# Fitting a nanobody to a charged and oily face of a TIR domain

How can one binder satisfy a surface that mixes charge with grease? This largely helical site on a TIR domain-containing protein from Gammaproteobacteria sets acidic side chains beside aromatic and aliphatic ones. Covering the oily groups can be favorable, but burying a charge without a partner is costly.

Target sequence: MYEKNESRVFISHSSKDKELIVNPMNSYFQANDIATWLDSYEIDYGDNIYLKVNEGIENSDVGLFVLTDNFFDSESGWPLSEFSTFFMEMMKSNKKVLMINAGVSPDKMHAMMKSYKYLTWNNSSALPEIANAVKRVLSA

Starting nanobody: QVQLVESGGGLVQAEGSLRLSCLVSGDYSSPAVLGWYRQAPGKQREFVARIIWRNITFYADSVRGRFTISKDNSKKTLYLQMGSLQPEDTAVYYCRLVYRGDYWGQGTQVTVSS

A model of the two together, with the target as the first chain:
Amino acid sequence: MYEKNESRVFISHSSKDKELIVNPMNSYFQANDIATWLDSYEIDYGDNIYLKVNEGIENSDVGLFVLTDNFFDSESGWPLSEFSTFFMEMMKSNKKVLMINAGVSPDKMHAMMKSYKYLTWNNSSALPEIANAVKRVLSA
Amino acid sequence: QVQLVESGGGLVQAEGSLRLSCLVSGDYSSPAVLGWYRQAPGKQREFVARIIWRNITFYADSVRGRFTISKDNSKKTLYLQMGSLQPEDTAVYYCRLVYRGDYWGQGTQVTVSS
């Protein structure tokens, strides 16, 4: 069982993105004193995504969502419309959540871009800006 | 140690309404994922609606606007209010809870006649 006071940031991501995106991001966060909870998901039947996200969000100060084509995969990922609704409801409830676009097409992002802000990952050079954004949310 | 019992199914005319209930017995105390699925003869079980923590609800496109999921925590009961029913809604409806485990009810038959 994880205690909330040991993790500041929950990183929701597809397991397929762990090696190339999330592991470097986590290493950077650790080096900058940002404690993380990594919880990836694989093929589940929709409902297990919410169980894992619920645990991560409720046991962390900030939810960080790494958006990729794998994250929204039609067989193993989060349905786009459900994620959009979920994120909107988190913002309405004042939960601290951030999106990182790490490869989702502009058309899909425009469908989700209502009044939401997001960060962009093209490569690890984005990590300073991402870490600074996370630190600002943690200190708010 | 968690059991789910559905009720409220039956035969109804097209454009009619039904309210399904799912009584959840046993010990759970944290936010859970509660949902409804259905299975028509010869088809795979399909998602209908779910309610997750903070009362966030999701619906399959085929039922959006016609069905409403809700829960009453004091009665430990999950509901599905089904309106504007059509013959293609005919199926066995299953209640599901995801909480430390994955639990399903026995199902309740809904039959919509034209």

All structures and outcomes here are computed predictions, not measurements. Numbering runs sequentially along each chain rather than by an antibody scheme. Each round makes substitutions in the baseline, the best binder so far, and is judged against it.

## Round 1: Positions 52 and 96

Problem: Does p.Ile52Thr/p.Arg96Met cost us any binding?

Solution: Yes, binding is predicted to fall. In the baseline, CDR2's Ile52 rests on target Tyr50 and Phe86, while CDR3's Arg96 forms a salt bridge with target Asp47. Threonine offers less oily surface and methionine has no charge, so either could matter. The variant has no reliable pose to inspect, and we discard it.

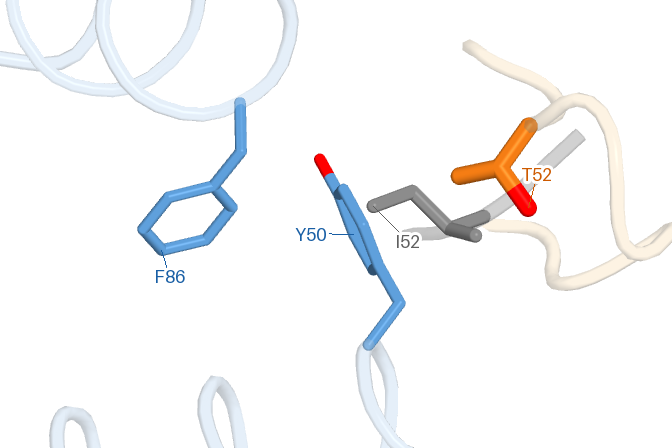
The site of p.Ile52Thr by target Tyr50 and Phe86, with the old side chain gray, the new one orange and target residues blue. The close-ups each come from a single predicted structure, whose polar contacts are dashed; the discussion ignores those that don't recur across predictions.

## Round 2: Positions 56 and 58

Problem: How would a binder carrying p.Ile56Gln/p.Phe58Leu fare?

Solution: It is expected to fare worse than the baseline. In CDR2, Ile56 leans on target Glu89, and Phe58 lies against target Tyr50, Glu82 and Thr85. Glutamine adds polarity and leucine gives up the flat ring, plausibly loosening that fit, though the variant's placement is uncertain.

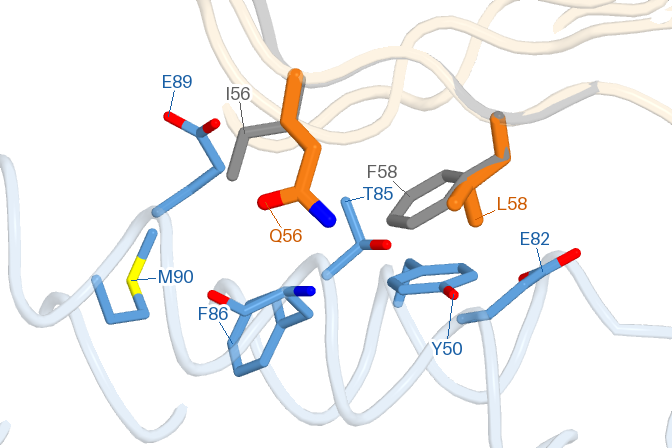
p.Ile56Gln/p.Phe58Leu laid onto the baseline pose near target Tyr50, Glu82, Thr85 and Glu89.

## Round 3: Positions 33 and 54

Problem: Would you expect p.Val33Thr/p.Arg54Pro to help engage the target?

Solution: No, it is predicted to hinder engagement. CDR1's Val33 sits against target Asp47 and Tyr50, and threonine swaps a methyl there for a hydroxyl. Proline removes CDR2's Arg54 charge from beside target Lys95 but also constrains the backbone. With no trustworthy pose, the cause stays open.

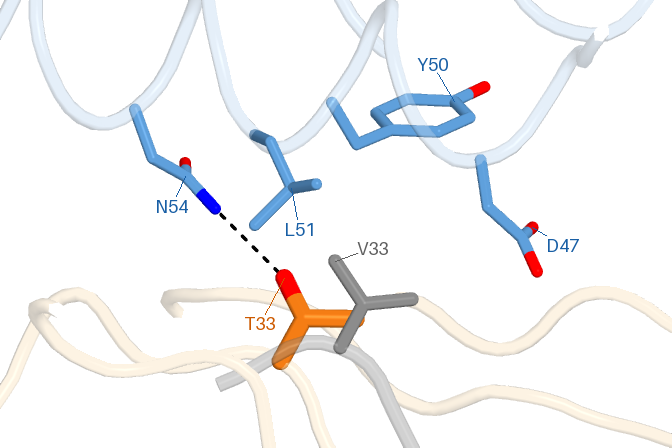
p.Val33Thr near target Asp47 and Tyr50.

## Round 4: Positions 33 and 52

Problem: Would p.Val33Ile/p.Ile52Lys hurt how the binder sticks?

Solution: Yes, it is predicted to hurt. Both original residues touch target Tyr50. Isoleucine adds bulk, while lysine brings a charge to a spot that also faces target Phe86. Crowding or an unpaired charge could be responsible, but no dependable pose emerges.

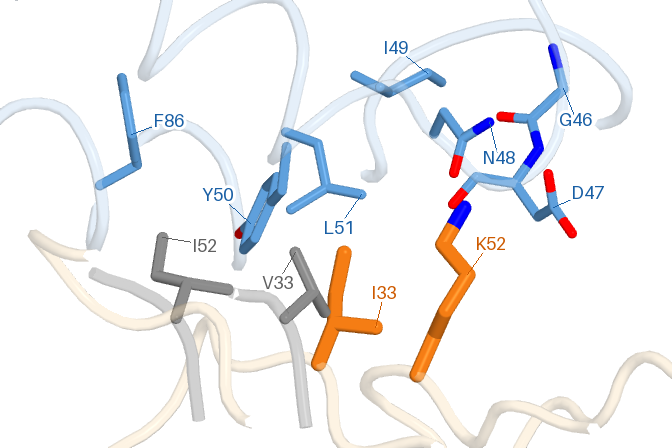
p.Val33Ile/p.Ile52Lys near target Asp47, Tyr50 and Phe86.

## Round 5: Positions 33 and 58

Problem: What is the expected affinity change for p.Val33Ala/p.Phe58Leu?

Solution: A decrease is expected. Both substitutions shrink side chains that meet target Tyr50, perhaps leaving its ring less well covered. The model cannot place this variant with confidence.

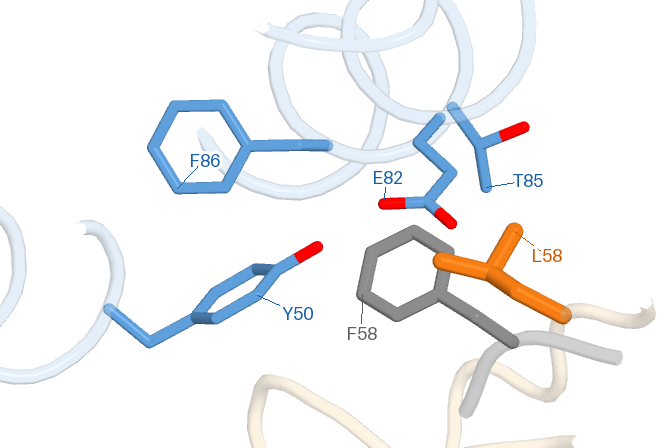
p.Phe58Leu near target Tyr50, Glu82 and Thr85.

## Round 6: Positions 33 and 56

Problem: What is your call on p.Val33Ala/p.Ile56Leu: keep, cut or indifferent?

Solution: Cut; predicted binding worsens. Alanine shortens the reach toward target Asp47 and Tyr50, and leucine moves the branch point of the side chain beside target Glu89. Both remain hydrophobic, so shape may matter, although the pose is unresolved.

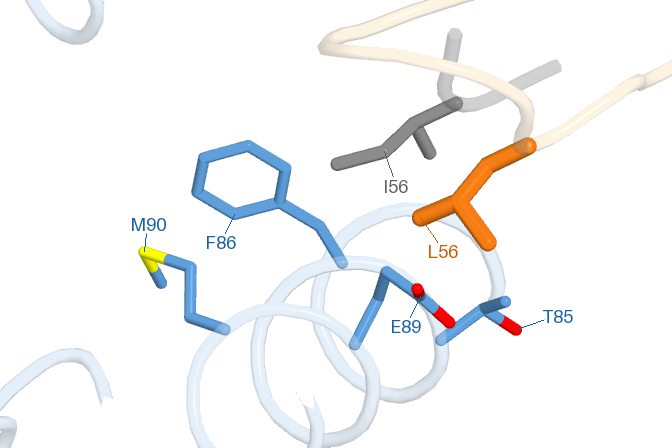
p.Ile56Leu near target Glu89.

## Round 7: Positions 56 and 98

Problem: Is there a binding cost to p.Ile56Lys/p.Val98His?

Solution: Yes, the model predicts a loss. Lysine could in principle pair with target Glu89, but no credible pose supports that. Histidine meanwhile puts a polar ring where CDR3's Val98 makes an oily contact with target Leu51.

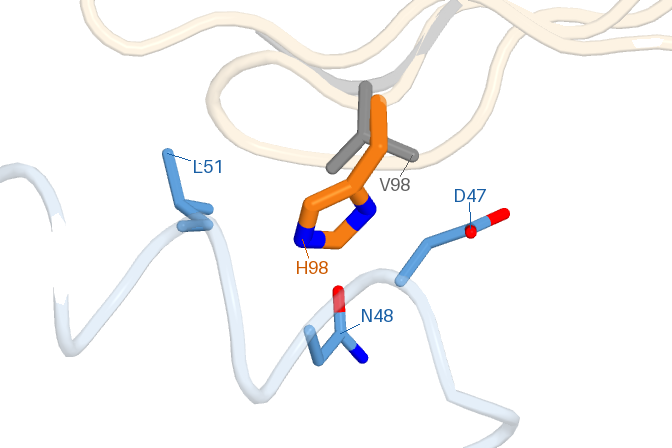
p.Val98His laid onto the baseline pose near target Asp47, Asn48 and Leu51.

## Round 8: Positions 50 and 96

Problem: With p.Arg50Phe/p.Arg96Lys, how would the binder compare with the baseline?

Solution: It is predicted to bind worse. CDR2's Arg50 forms salt bridges with target Asp47 and Glu82 and rests on target Tyr50. Phenylalanine cannot pair with acids, whereas lysine at 96 keeps its charge. That makes position 50 the likelier culprit, an inference with no firm pose behind it.

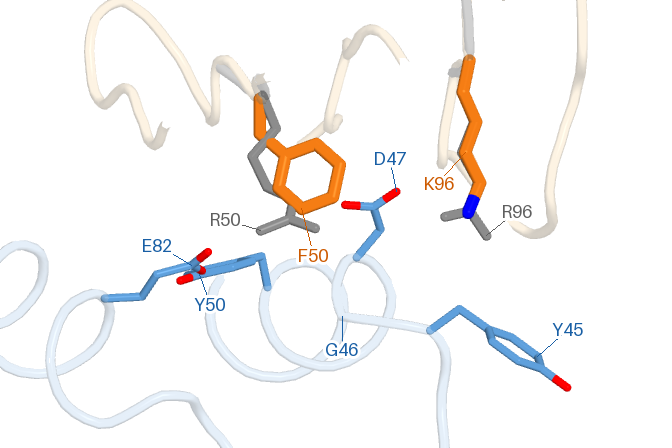
p.Arg50Phe/p.Arg96Lys laid onto the baseline pose near target Asp47, Tyr50 and Glu82.

## Round 9: Positions 53 and 54

Problem: Should p.Trp53Phe/p.Arg54Met help the binder engage?

Solution: Yes, it is predicted to help. CDR2's Trp53 touches target Val53, Asn54, Phe86 and Met90 and hydrogen-bonds to that asparagine. The smaller Phe53 gives up the bond and settles against target Tyr50, Asn54 and Phe86.

Met54 replaces the positive charge near target Lys95 with a flexible, neutral chain that lies against both that lysine and target Met90. Relief of repulsion may contribute, but the substitutions are not tested separately. Although binder Arg96 loses its packing against target Asp47, this becomes the baseline.

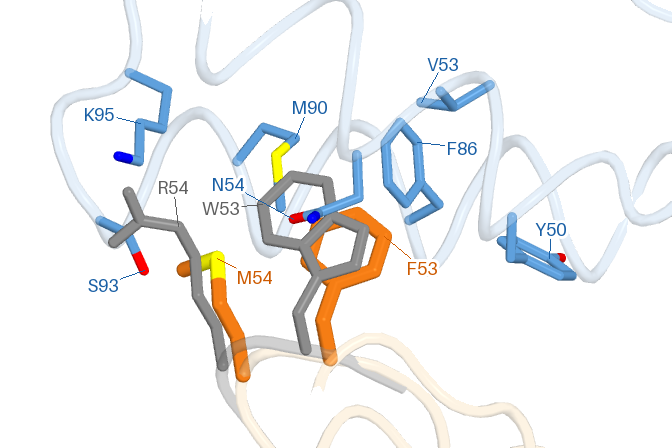
p.Trp53Phe/p.Arg54Met near target Tyr50, Asn54, Phe86, Met90 and Lys95.

## Round 10: Positions 32 and 56

Problem: Would p.Ala32Phe/p.Ile56Asn weaken the binder's hold?

Solution: Yes, a large loss is predicted. CDR1's Ala32 only grazes target Leu51, and a ring may not fit there. Asparagine also replaces the hydrophobic chain beside target Glu89 with a polar one. No convincing pose is available to separate these ideas.

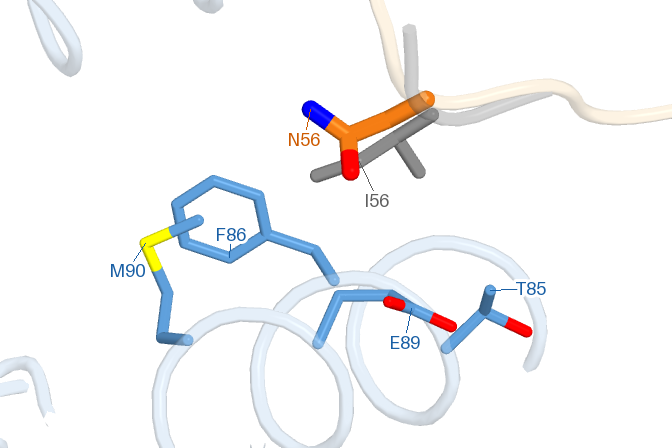
p.Ile56Asn laid onto the baseline pose near target Glu89.

## Round 11: Positions 50 and 58

Problem: How should affinity change with p.Arg50His/p.Phe58Asp?

Solution: A steep decrease is predicted. Arg50 and Phe58 both meet target Tyr50 and Glu82. Histidine is mostly uncharged, and aspartate puts an acid where a ring lay, so attraction to target Glu82 may turn into repulsion. The pose itself is uncertain.

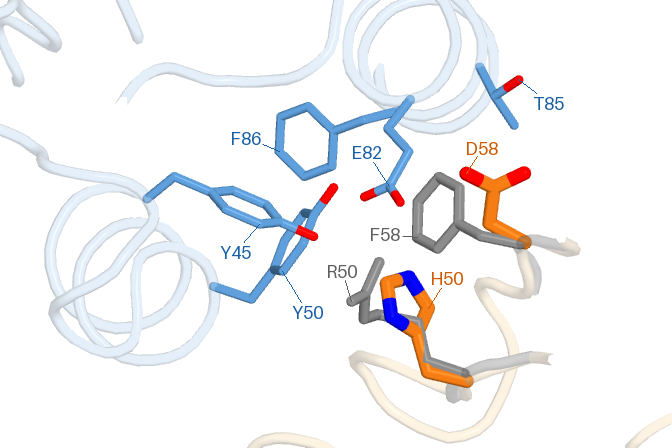
p.Arg50His/p.Phe58Asp laid onto the baseline pose near target Tyr50, Glu82 and Thr85.

## Round 12: Positions 33 and 99

Problem: Do we keep p.Val33Tyr/p.Tyr99Leu, cut it, or call it even?

Solution: Cut it; modelled binding worsens. In this baseline Val33 rests on target Leu51, whereas Tyr33 merely brushes target Asp47. CDR3's position 99 skims target Leu51 either way. Binder Ala32 gains contact with target Leu51, and binder Phe53 with target Val53, apparently too little to compensate.

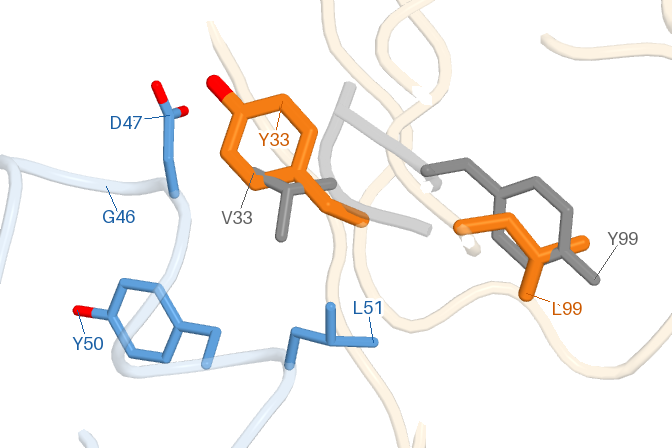
p.Val33Tyr/p.Tyr99Leu near target Asp47, Tyr50 and Leu51.

## Round 13: Positions 50 and 100

Problem: Does p.Arg50Lys/p.Arg100Tyr cost us anything in binding?

Solution: No, it gains predicted binding. The baseline's Arg50 rests on target Tyr50 and pairs with target Glu82. Lys50 leaves the ring but pairs with both Asp47 and Glu82 of the target, so its compact charged tip may suit the space between them. In CDR3, Arg100 has no lasting contact, while Tyr100 lightly touches target Asn48, Leu51 and Glu55. Either could contribute, and both enter the baseline.

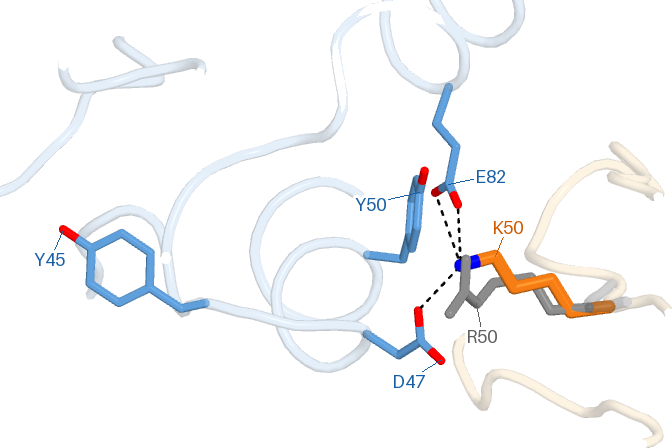
p.Arg50Lys near target Asp47, Tyr50 and Glu82.

## Round 14: Positions 31 and 58

Problem: Were the binder to carry p.Pro31Tyr/p.Phe58Ile, how would it fare?

Solution: It is expected to do far worse than the baseline. CDR1's Pro31 grazes target Leu51 and Asn54, and Tyr31 makes fuller contact with target Asn54 and Glu55. However, Ile58 keeps target Tyr50 and Glu82 while losing Thr85, and binder Phe53 slips off target Tyr50. Disturbed CDR2 packing may outweigh the CDR1 gain.

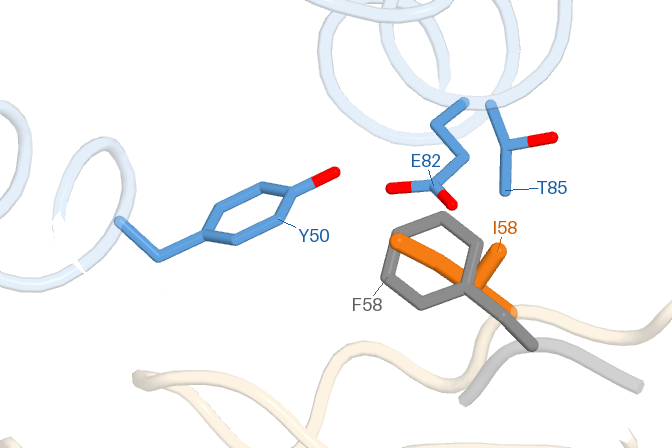
p.Phe58Ile near target Tyr50, Glu82 and Thr85.

## Round 15: Positions 52 and 53

Problem: Would you expect p.Ile52Trp/p.Phe53Tyr to aid engagement?

Solution: No, it is predicted to hinder engagement greatly. Ile52 and Phe53 both lie on target Tyr50, with Phe53 also reaching target Asn54 and Phe86. A bulky indole and an added hydroxyl may overcrowd this patch, though no reliable pose confirms it.

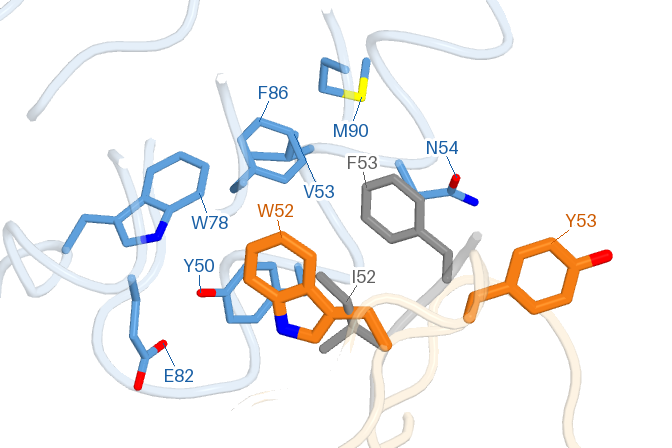
p.Ile52Trp/p.Phe53Tyr laid onto the baseline pose near target Tyr50, Asn54 and Phe86.

## Round 16: Positions 31 and 96

Problem: Would p.Pro31Lys/p.Arg96Lys hurt how the binder sticks?

Solution: No, it is predicted to help a great deal. Where Pro31 hardly meets the target, Lys31 reaches target Glu58 and forms a salt bridge. Lys96 gives up arginine's bridge to target Asp47 and has no steady partner, but binder Lys50 still pairs with that acid. Binder Tyr100 also gains a backbone hydrogen bond to target Asn48. The new charge pair is an appealing explanation, though neither substitution is isolated. Both join the baseline.

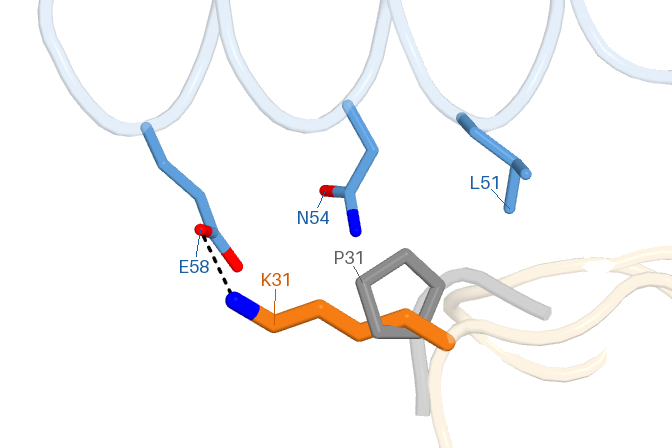
p.Pro31Lys near target Leu51, Asn54 and Glu58.

## Round 17: Positions 50 and 99

Problem: What affinity change do you expect from p.Lys50Arg/p.Tyr99Phe?

Solution: A large decrease is computed. Arg50 keeps the bridges to target Asp47 and Glu82 and touches target Tyr50. Binder Tyr37 gains a hydrogen bond to target Asp47, binder Lys96 gains a salt bridge to it, and binder Val33 shifts from target Tyr50 to Leu51.

Yet Phe99 only brushes target Leu51, where Tyr99 sits firmly, and binder Tyr100 loses both that leucine and its backbone bond to target Asn48. CDR3's seating may matter more than extra polar contacts.

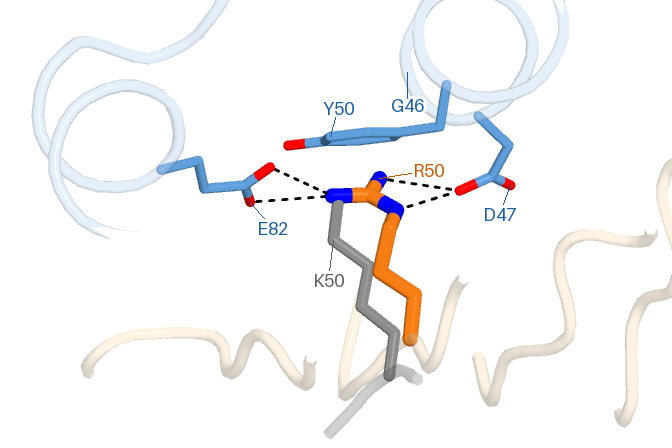
p.Lys50Arg near target Asp47, Tyr50 and Glu82.

## Round 18: Positions 32 and 53

Problem: What is your verdict on p.Ala32Tyr/p.Phe53Ile: keep, cut or indifferent?

Solution: Cut; predicted binding worsens sharply. Tyr32, for all its bulk, grazes target Leu51 just as alanine does. Ile53 retains target Asn54 and Phe86 but loses Tyr50, suggesting that an aromatic ring spans this patch better.

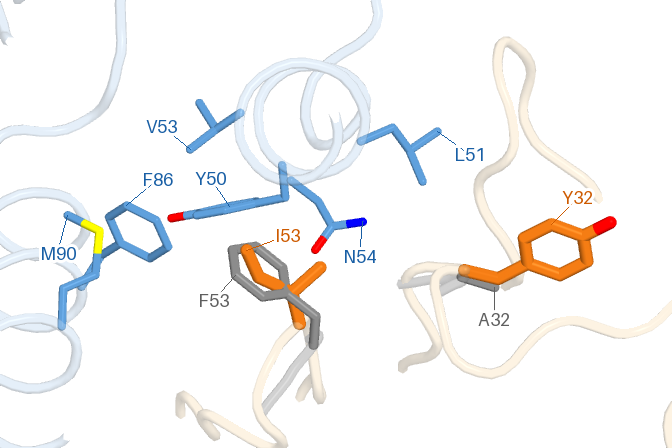
p.Ala32Tyr/p.Phe53Ile near target Tyr50, Leu51, Asn54 and Phe86.

## What this target favors

The best design comes from round 16 and carries p.Pro31Lys/p.Arg50Lys/p.Trp53Phe/p.Arg54Met/p.Arg96Lys/p.Arg100Tyr. It is predicted to bind far better than the start, with a confidently modelled interface.

Final nanobody: QVQLVESGGGLVQAEGSLRLSCLVSGDYSSKAVLGWYRQAPGKQREFVAKIIFMNITFYADSVRGRFTISKDNSKKTLYLQMGSLQPEDTAVYYCKLVYYGDYWGQGTQVTVSS

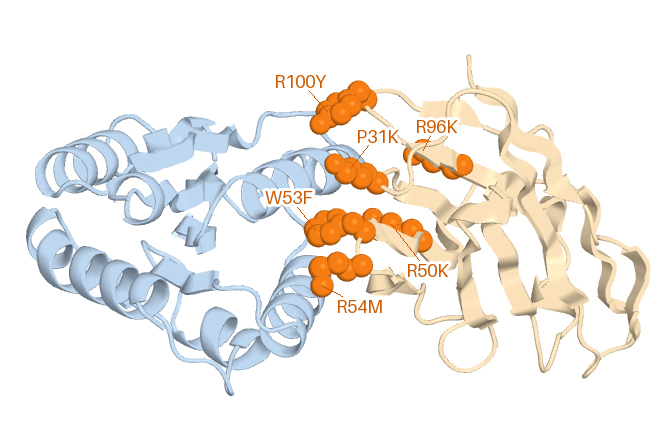
The whole final complex, with the target pale blue, the binder pale orange and side chains that differ from the start as orange spheres.

The predictions favor well-placed positive charges: binder Lys50 between target Asp47 and Glu82, and binder Lys31 opposite target Glu58. Around target Tyr50 they favor close hydrophobic packing, with compact Val33 and Ile52 and aromatic Phe53 and Phe58 on the binder. Neutral binder Met54 suits target Met90 and Lys95, and binder Ile56 rests on target Glu89. In CDR3, Val98 meets target Asp47, Tyr99 and Tyr100 cover target Leu51, and the Tyr100 backbone bonds to target Asn48.

They disfavor removing the charge at binder position 50, replacing Phe58 with a nonaromatic residue, putting large rings at 32, 33 or 52, and making 52 or 56 polar. Because the substitutions all come in pairs, these are leanings of the predictions rather than effects established for single residues.